# Designing a nanobody against a DUF3307 protein

The target is a DUF3307 domain-containing protein from Alphaproteobacteria. Its binding site combines helical surface with neighbouring loops. All structures and binding effects described here come from a structure prediction model, with no experiment behind them.

Target sequence: MILEPLLWMLIGHALADYPLQGDWLSRAKNHTLSLVPGEAIWPGALMCHAAIHAGAVQLATGSWVLAGAEFVAHAAIDHAKCAGRISYNTDQLLHVLCKAVWLGLLNTLVT

Starting nanobody: DVQLVESGGGLVQPGGSLRLSCAASGFISDDYEQGWFRQAPGKEREFIGAIIIRSGLTYYAVSEKGRFTISRDNSKNTLYLQMNSLRPEDTAVYYCAAGKFDYDSNPQYDFDYWGQGTLVTVSS

Structure prediction before any mutation:
Amino acid sequence: MILEPLLWMLIGHALADYPLQGDWLSRAKNHTLSLVPGEAIWPGALMCHAAIHAGAVQLATGSWVLAGAEFVAHAAIDHAKCAGRISYNTDQLLHVLCKAVWLGLLNTLVT
Amino acid sequence: DVQLVESGGGLVQPGGSLRLSCAASGFISDDYEQGWFRQAPGKEREFIGAIIIRSGLTYYAVSEKGRFTISRDNSKNTLYLQMNSLRPEDTAVYYCAAGKFDYDSNPQYDFDYWGQGTLVTVSS
Repeated sequence: MILEPLLWMLIGHALADYPLQGDWLSRAKNHTLSLVPGEAIWPGALMCHAAIHAGAVQLATGSWVLAGAEFVAHAAIDHAKCAGRISYNTDQLLHVLCKAVWLGLLNTLVT
Repeated sequence: DVQLVESGGGLVQPGGSLRLSCAASGFISDDYEQGWFRQAPGKEREFIGAIIIRSGLTYYAVSEKGRFTISRDNSKNTLYLQMNSLRPEDTAVYYCAAGKFDYDSNPQYDFDYWGQGTLVTVSS
């Protein structure tokens, strides 16, 4: 199993989840908060954040299938965290486990 | 090492307005946020909203319907809560809080420093 794509997926996740997520995005993606009265901005904010993560996976793996999987998984995990359904540590574990799963799937897609 | 003191609570009639203040003594880094909570008798503490000091970004619990406004005077190190169109169900002890801003945490877990609270009673 080649581990280089896993390294780059983890680097991409770190970049997208920390330096590429500013003050506004961290709160705007949260459906339990309101930044603009009367406007539900969280779907657009969450989708944009998940798209950044999906792009990082595409760059690391070259696979649009895995990027799509990351988009859906990342949006779902973050939505659950914002709802208080999972803790910070569970959230981070799930994101890392996703990358391990993508690595395994990548091997089957490249054959 | 940060102390928060709320003031401005009191008795107000329904439909009235009240402005709460939270004076901070000590250093609050600009990577902190300050927020307001309230606790009605017999109920759990409820998040109202917060301001991120660095950016000035304000945000509120989605359950708040625009009657409350948060602002901060950085020169006075003072947080404000403007409450309009007050109702009897707004009767509660209002708390000021401060904590380091965390990009991945829910706001209710971000706050380490708490004031003693100021009572707001809305009654005719």

Numbering is sequential along each chain, rather than by an antibody scheme. Initially, target Arg27 forms salt bridges with binder Glu33 and Asp110 and lies against binder Tyr59 and Phe101. CDR2 and CDR3 share target Asp23, while the framework meets the target loop from Thr32 to Ser34. All mutations are in the binder, and each variant is built on and compared with the baseline, the best design so far.

1. Mutating phenylalanine 101 to tyrosine and serine 105 to arginine leaves predicted binding about the same. The ring still rests on target Asp23 and Arg27 and adds a hydrogen bond to target Ser26, while position 105 stays marginal. Binder Asp102 loses its backbone hydrogen bond to target Arg27, perhaps offsetting the gain.

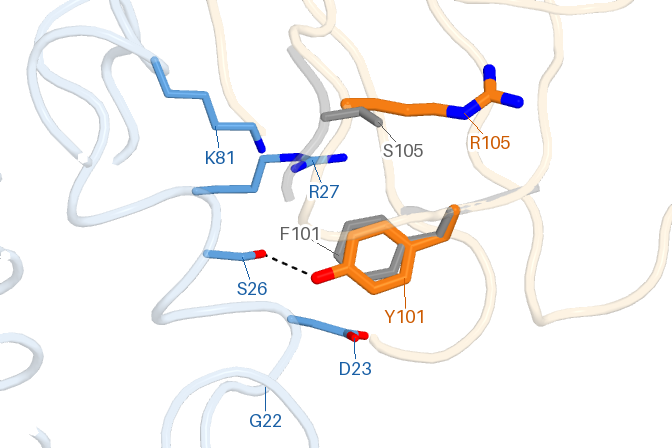
Phenylalanine 101 to tyrosine and serine 105 to arginine, with old side chains gray, new ones orange, and target residues including Asp23, Ser26 and Arg27 blue. Here and below, any dashes link polar atoms that lie close in one sampled model; some don't hold up in repeat predictions, and the text doesn't count them.

2. Arginine 54 to isoleucine is predicted to be tolerated, without benefit. The arginine only grazes target Asp23 and the isoleucine makes no lasting contact, so little seems to be at stake.

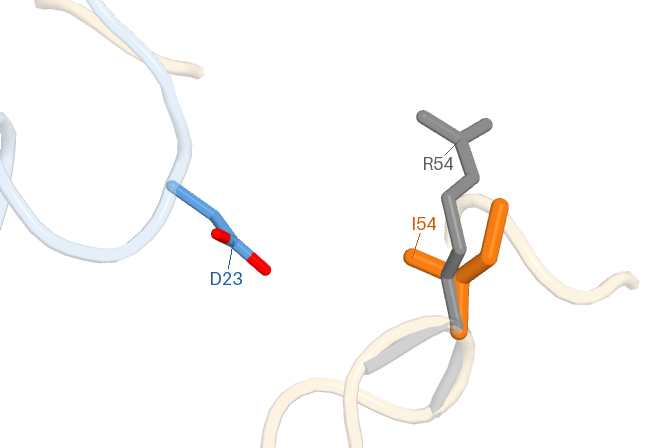
Arginine 54 to isoleucine, with target Asp23.

3. Phenylalanine 101 to tyrosine with aspartate 104 to leucine is level with the baseline by the score. Leucine removes a negative charge near target Asp17 and trades a hydrogen bond to target Gln21 for packing against target Tyr18. The tyrosine bonds to target Asp23 and Ser26, but binder Asp102 again releases target Arg27. These exchanges may cancel out.

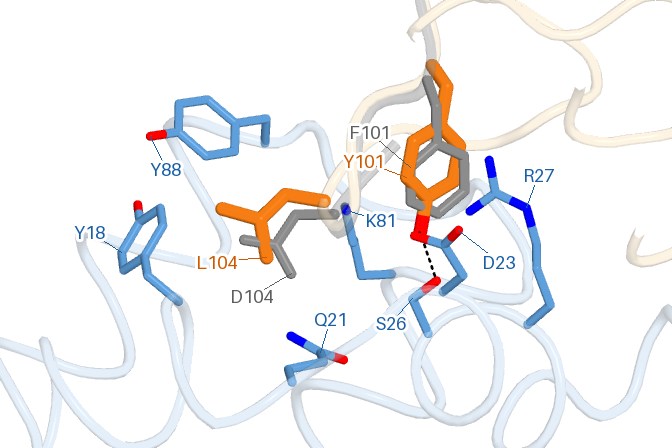
Aspartate 104 to leucine and phenylalanine 101 to tyrosine, with target Tyr18, Asp23, Ser26 and Tyr88.

4. Leucine 57 to lysine with serine 105 to glutamate is predicted to weaken binding greatly. The binder can no longer be placed reliably, so its new contacts are unknown. Replacing the leucine that covers target Trp24 and Leu35 with a charge is a plausible cause, though the glutamate may contribute.

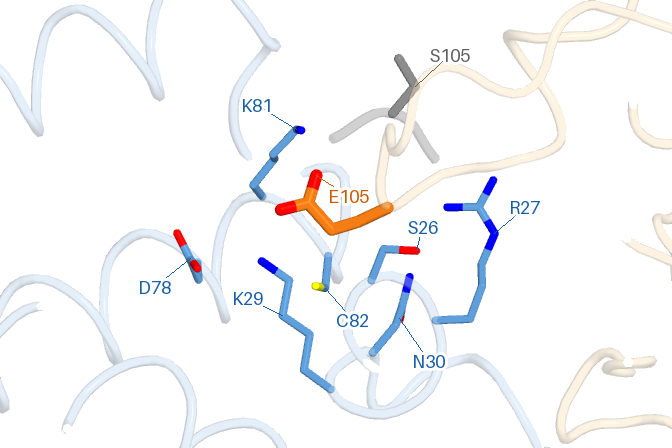
Serine 105 to glutamate, overlaid on the baseline pose, with target Arg27, Asp78 and Lys81.

5. Serine 105 to arginine alone has a neutral predicted effect. Where serine brushes target Arg27 and Lys81, arginine makes a backbone hydrogen bond to that Arg27, an interaction that needs no long side chain. The starting design remains the baseline.

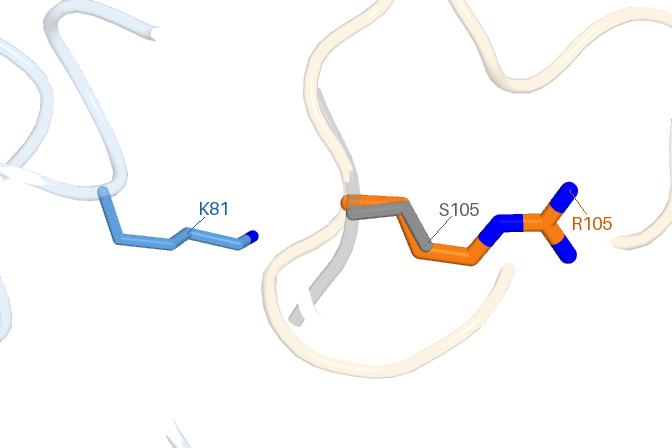
Serine 105 to arginine, with target Lys81.

6. Glycine 56 to alanine with tyrosine 103 to lysine is expected to enhance affinity, and both mutations enter the baseline. The tyrosine lies against target Gly22 and Asp23, whereas lysine hydrogen-bonds to the backbone of target Tyr18 and Gln21. A flexible amine suits exposed loop carbonyls. Position 56 stays off the target, but alanine could stiffen CDR2, so the credit cannot be divided.

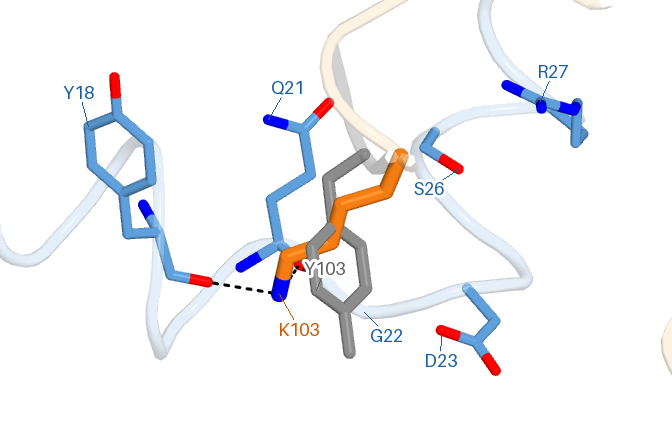
Tyrosine 103 to lysine, with target Tyr18, Gln21, Gly22 and Asp23.

7. Isoleucine 52 to leucine is predicted to strengthen binding and is carried forward. Both isomers sit against target Asp23. However, binder Leu57 shifts from target Leu35 to Asp23, and binder Asp102 recovers its backbone bond to target Arg27, lost in the previous step. Moving the side-chain branch may let the loops settle better.

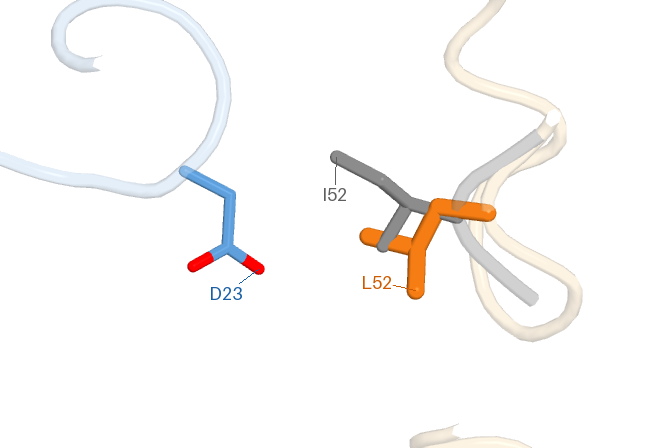
Isoleucine 52 to leucine, with target Asp23.

8. Aspartate 102 to glutamine with lysine 103 to threonine is predicted to be tolerated, and the baseline stands. Glutamine keeps the backbone bond to target Arg27. Threonine touches target Gln21 without the lysine's hydrogen bonds, while binder Asp104 leaves target Tyr88 and gains a possibly compensating salt bridge with target Lys29.

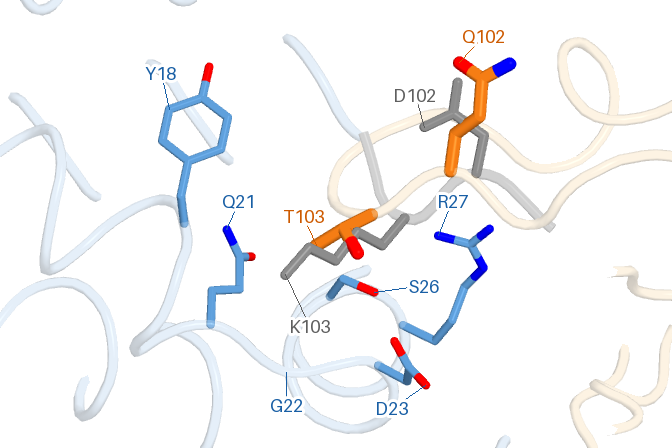
Lysine 103 to threonine and aspartate 102 to glutamine, with target Tyr18, Gln21 and Arg27.

9. For glutamine 108 to histidine with tyrosine 109 to threonine, the predicted effect is positive, and this becomes the baseline. Neither original residue holds the target steadily, nor does the threonine, but histidine both packs against and hydrogen-bonds to target Thr32. Binder Lys103 also gains contacts with target Gly22, Ser26 and Arg27, although some polar contacts elsewhere disappear. Histidine is a plausible contributor, but it is not tested alone.

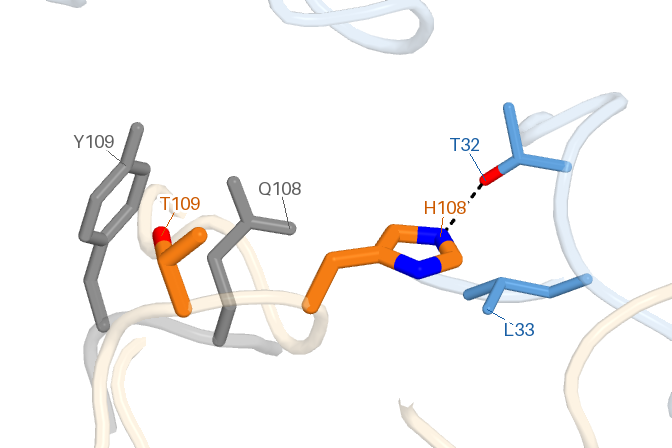
Glutamine 108 to histidine and tyrosine 109 to threonine, with target Thr32 and Leu33.

10. Threonine 58 to serine with serine 105 to threonine is inferior by the score. Position 58 remains peripheral, but position 105 loses its hydrogen bond to target Arg27, as does the backbone of binder Lys103. Binder Phe47 also leaves target Leu33. The added methyl may crowd CDR3, though either mutation could be responsible.

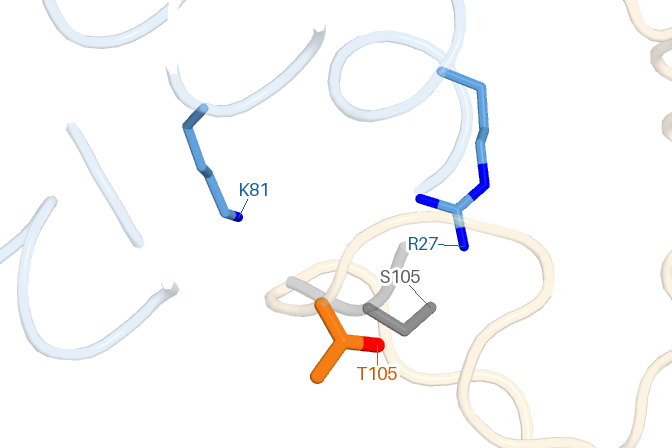
Serine 105 to threonine, with target Arg27 and Lys81.

11. Proline 107 to valine is expected to reduce affinity. Both residues contact target Arg27 and Leu33, but binder Lys103 loses its backbone bond to that arginine and binder His108 no longer leans on target Thr32. Proline's ring probably shapes the loop for its neighbours.

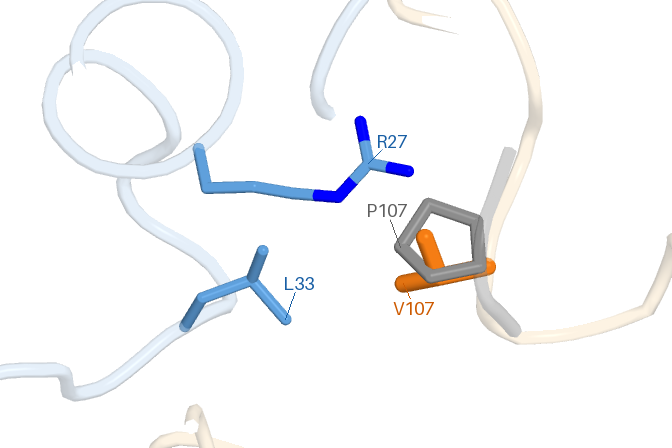
Proline 107 to valine, with target Arg27 and Leu33.

12. Aspartate 102 to leucine is predicted to be damaging. The backbone bond to target Arg27 survives, so the contacts offer no explanation. Since glutamine is accepted in variant 8, polarity may matter here more than charge.

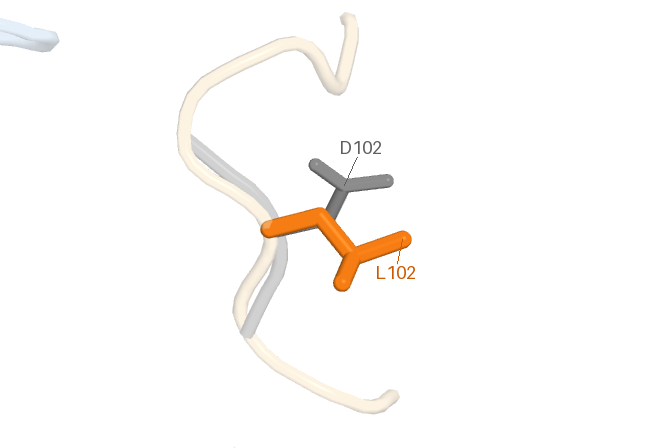
Aspartate 102 to leucine, with no target residue near enough to draw.

13. With phenylalanine 101 to aspartate and proline 107 to aspartate, the predicted effect is strongly negative. Binder Asp101 forms a salt bridge with target Arg27, but sacrifices aromatic packing and brings a like charge beside target Asp23. Position 107 disengages, and binder Tyr59 and Asp102 lose their bonds to target Arg27. Charge pairing appears a poor substitute for enclosing that arginine.

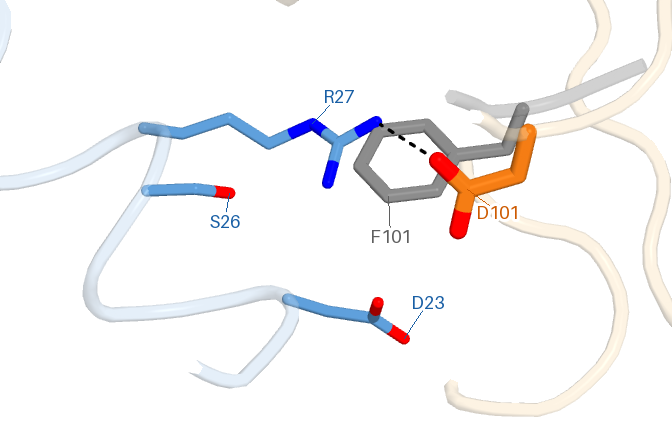
Phenylalanine 101 to aspartate, with target Asp23, Ser26 and Arg27.

14. Threonine 58 to valine leaves expected affinity essentially unchanged and is not kept. The similarly shaped side chains both skim target Leu35, suggesting that the hydroxyl contributes little.

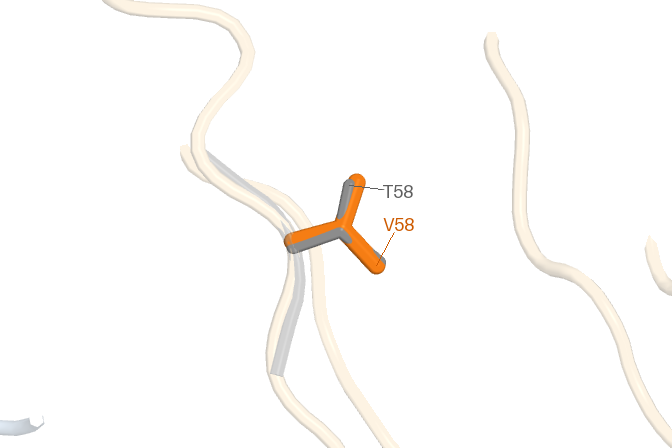
Threonine 58 to valine, with no target residue near enough to draw.

15. Leucine 52 to isoleucine with lysine 103 to tyrosine is predicted to weaken binding. Position 52 still meets target Asp23. The tyrosine lies broadly across the target and bonds to its Gly22 backbone, replacing the lysine's bonds to target Tyr18, Gln21 and Arg27. CDR2 gains contacts, but binder Pro107 leaves target Arg27. This double reversion agrees with variants 6 and 7, without separating the mutations.

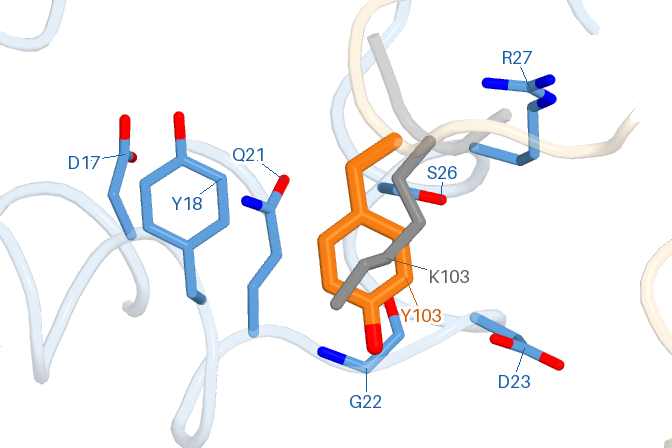
Lysine 103 to tyrosine, with target Tyr18, Gln21, Gly22 and Ser26.

16. Phenylalanine 101 to histidine is inferior by the score. Histidine retains the packing against target Asp23 and Arg27 and adds a hydrogen bond to the former. Yet binder Asp102 loses its backbone bond, and binder Lys103 exchanges its bonds to target Tyr18 and Gln21 for a salt bridge with target Asp17. The smaller, polar ring may seat CDR3 less favorably.

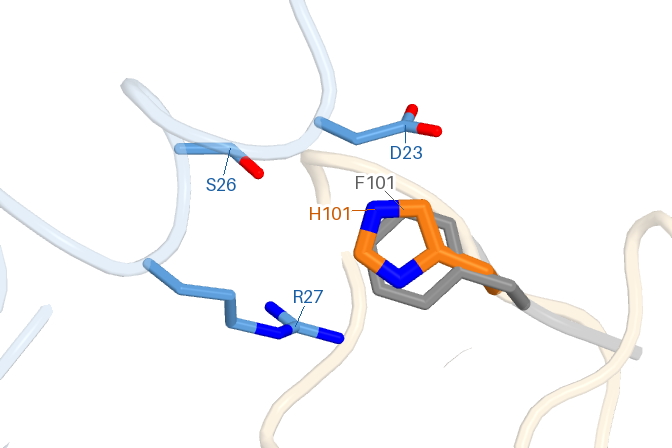
Phenylalanine 101 to histidine, with target Asp23, Ser26 and Arg27.

17. Asparagine 106 to glycine with proline 107 to isoleucine is expected to reduce affinity. Glycine gives up only a glancing contact with target Gly84, and isoleucine still meets target Arg27 and Leu33. However, binder Lys103 and Ser105 lose hydrogen bonds to target Arg27, and binder His108 loses its bond to target Thr32. Either mutation could loosen the loop.

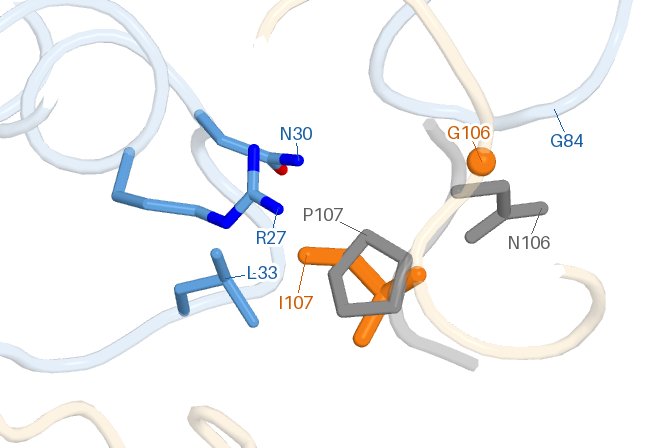
Proline 107 to isoleucine and asparagine 106 to glycine, with target Arg27, Leu33 and Gly84.

The best design is variant 9, which carries Leu52, Ala56, Lys103, His108 and Thr109. It is far superior to the start by the score, and its interface is predicted with confidence.

Final nanobody: DVQLVESGGGLVQPGGSLRLSCAASGFISDDYEQGWFRQAPGKEREFIGAILIRSALTYYAVSEKGRFTISRDNSKNTLYLQMNSLRPEDTAVYYCAAGKFDKDSNPHTDFDYWGQGTLVTVSS

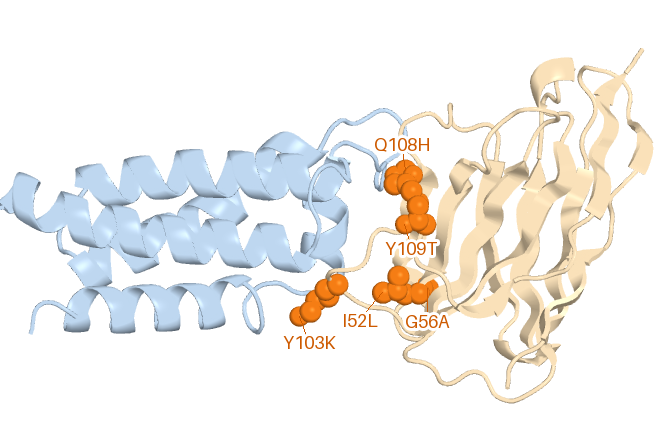
The final complex, with the target pale blue, the binder pale orange and side chains that differ from the start as orange spheres.

The predictions favor a binder that surrounds target Arg27 with several kinds of chemistry: salt bridges from binder Glu33 and Asp110, packing from Tyr59, Phe101 and Pro107, and hydrogen bonds from Tyr59, Ser105 and the CDR3 backbone. Nearby, they favor leucine at binder position 52 against target Asp23, with binder Leu57 covering target Trp24. Binder Phe47, Tyr60, Val62 and His108 hold the target loop from Thr32 to Ser34 through packing and hydrogen bonds. Position 102 seems to prefer a polar side chain, and position 103 lysine or possibly threonine over tyrosine, though the evidence at 103 and 108 comes only from paired mutations.

The same predictions argue against replacing binder Pro107, or placing histidine at 101 or leucine at 102. Less directly, they disfavor lysine at 57, aspartate at 101, and threonine or glutamate at 105. An added hydrogen bond or salt bridge often brings no predicted gain when neighbouring contacts are lost with it.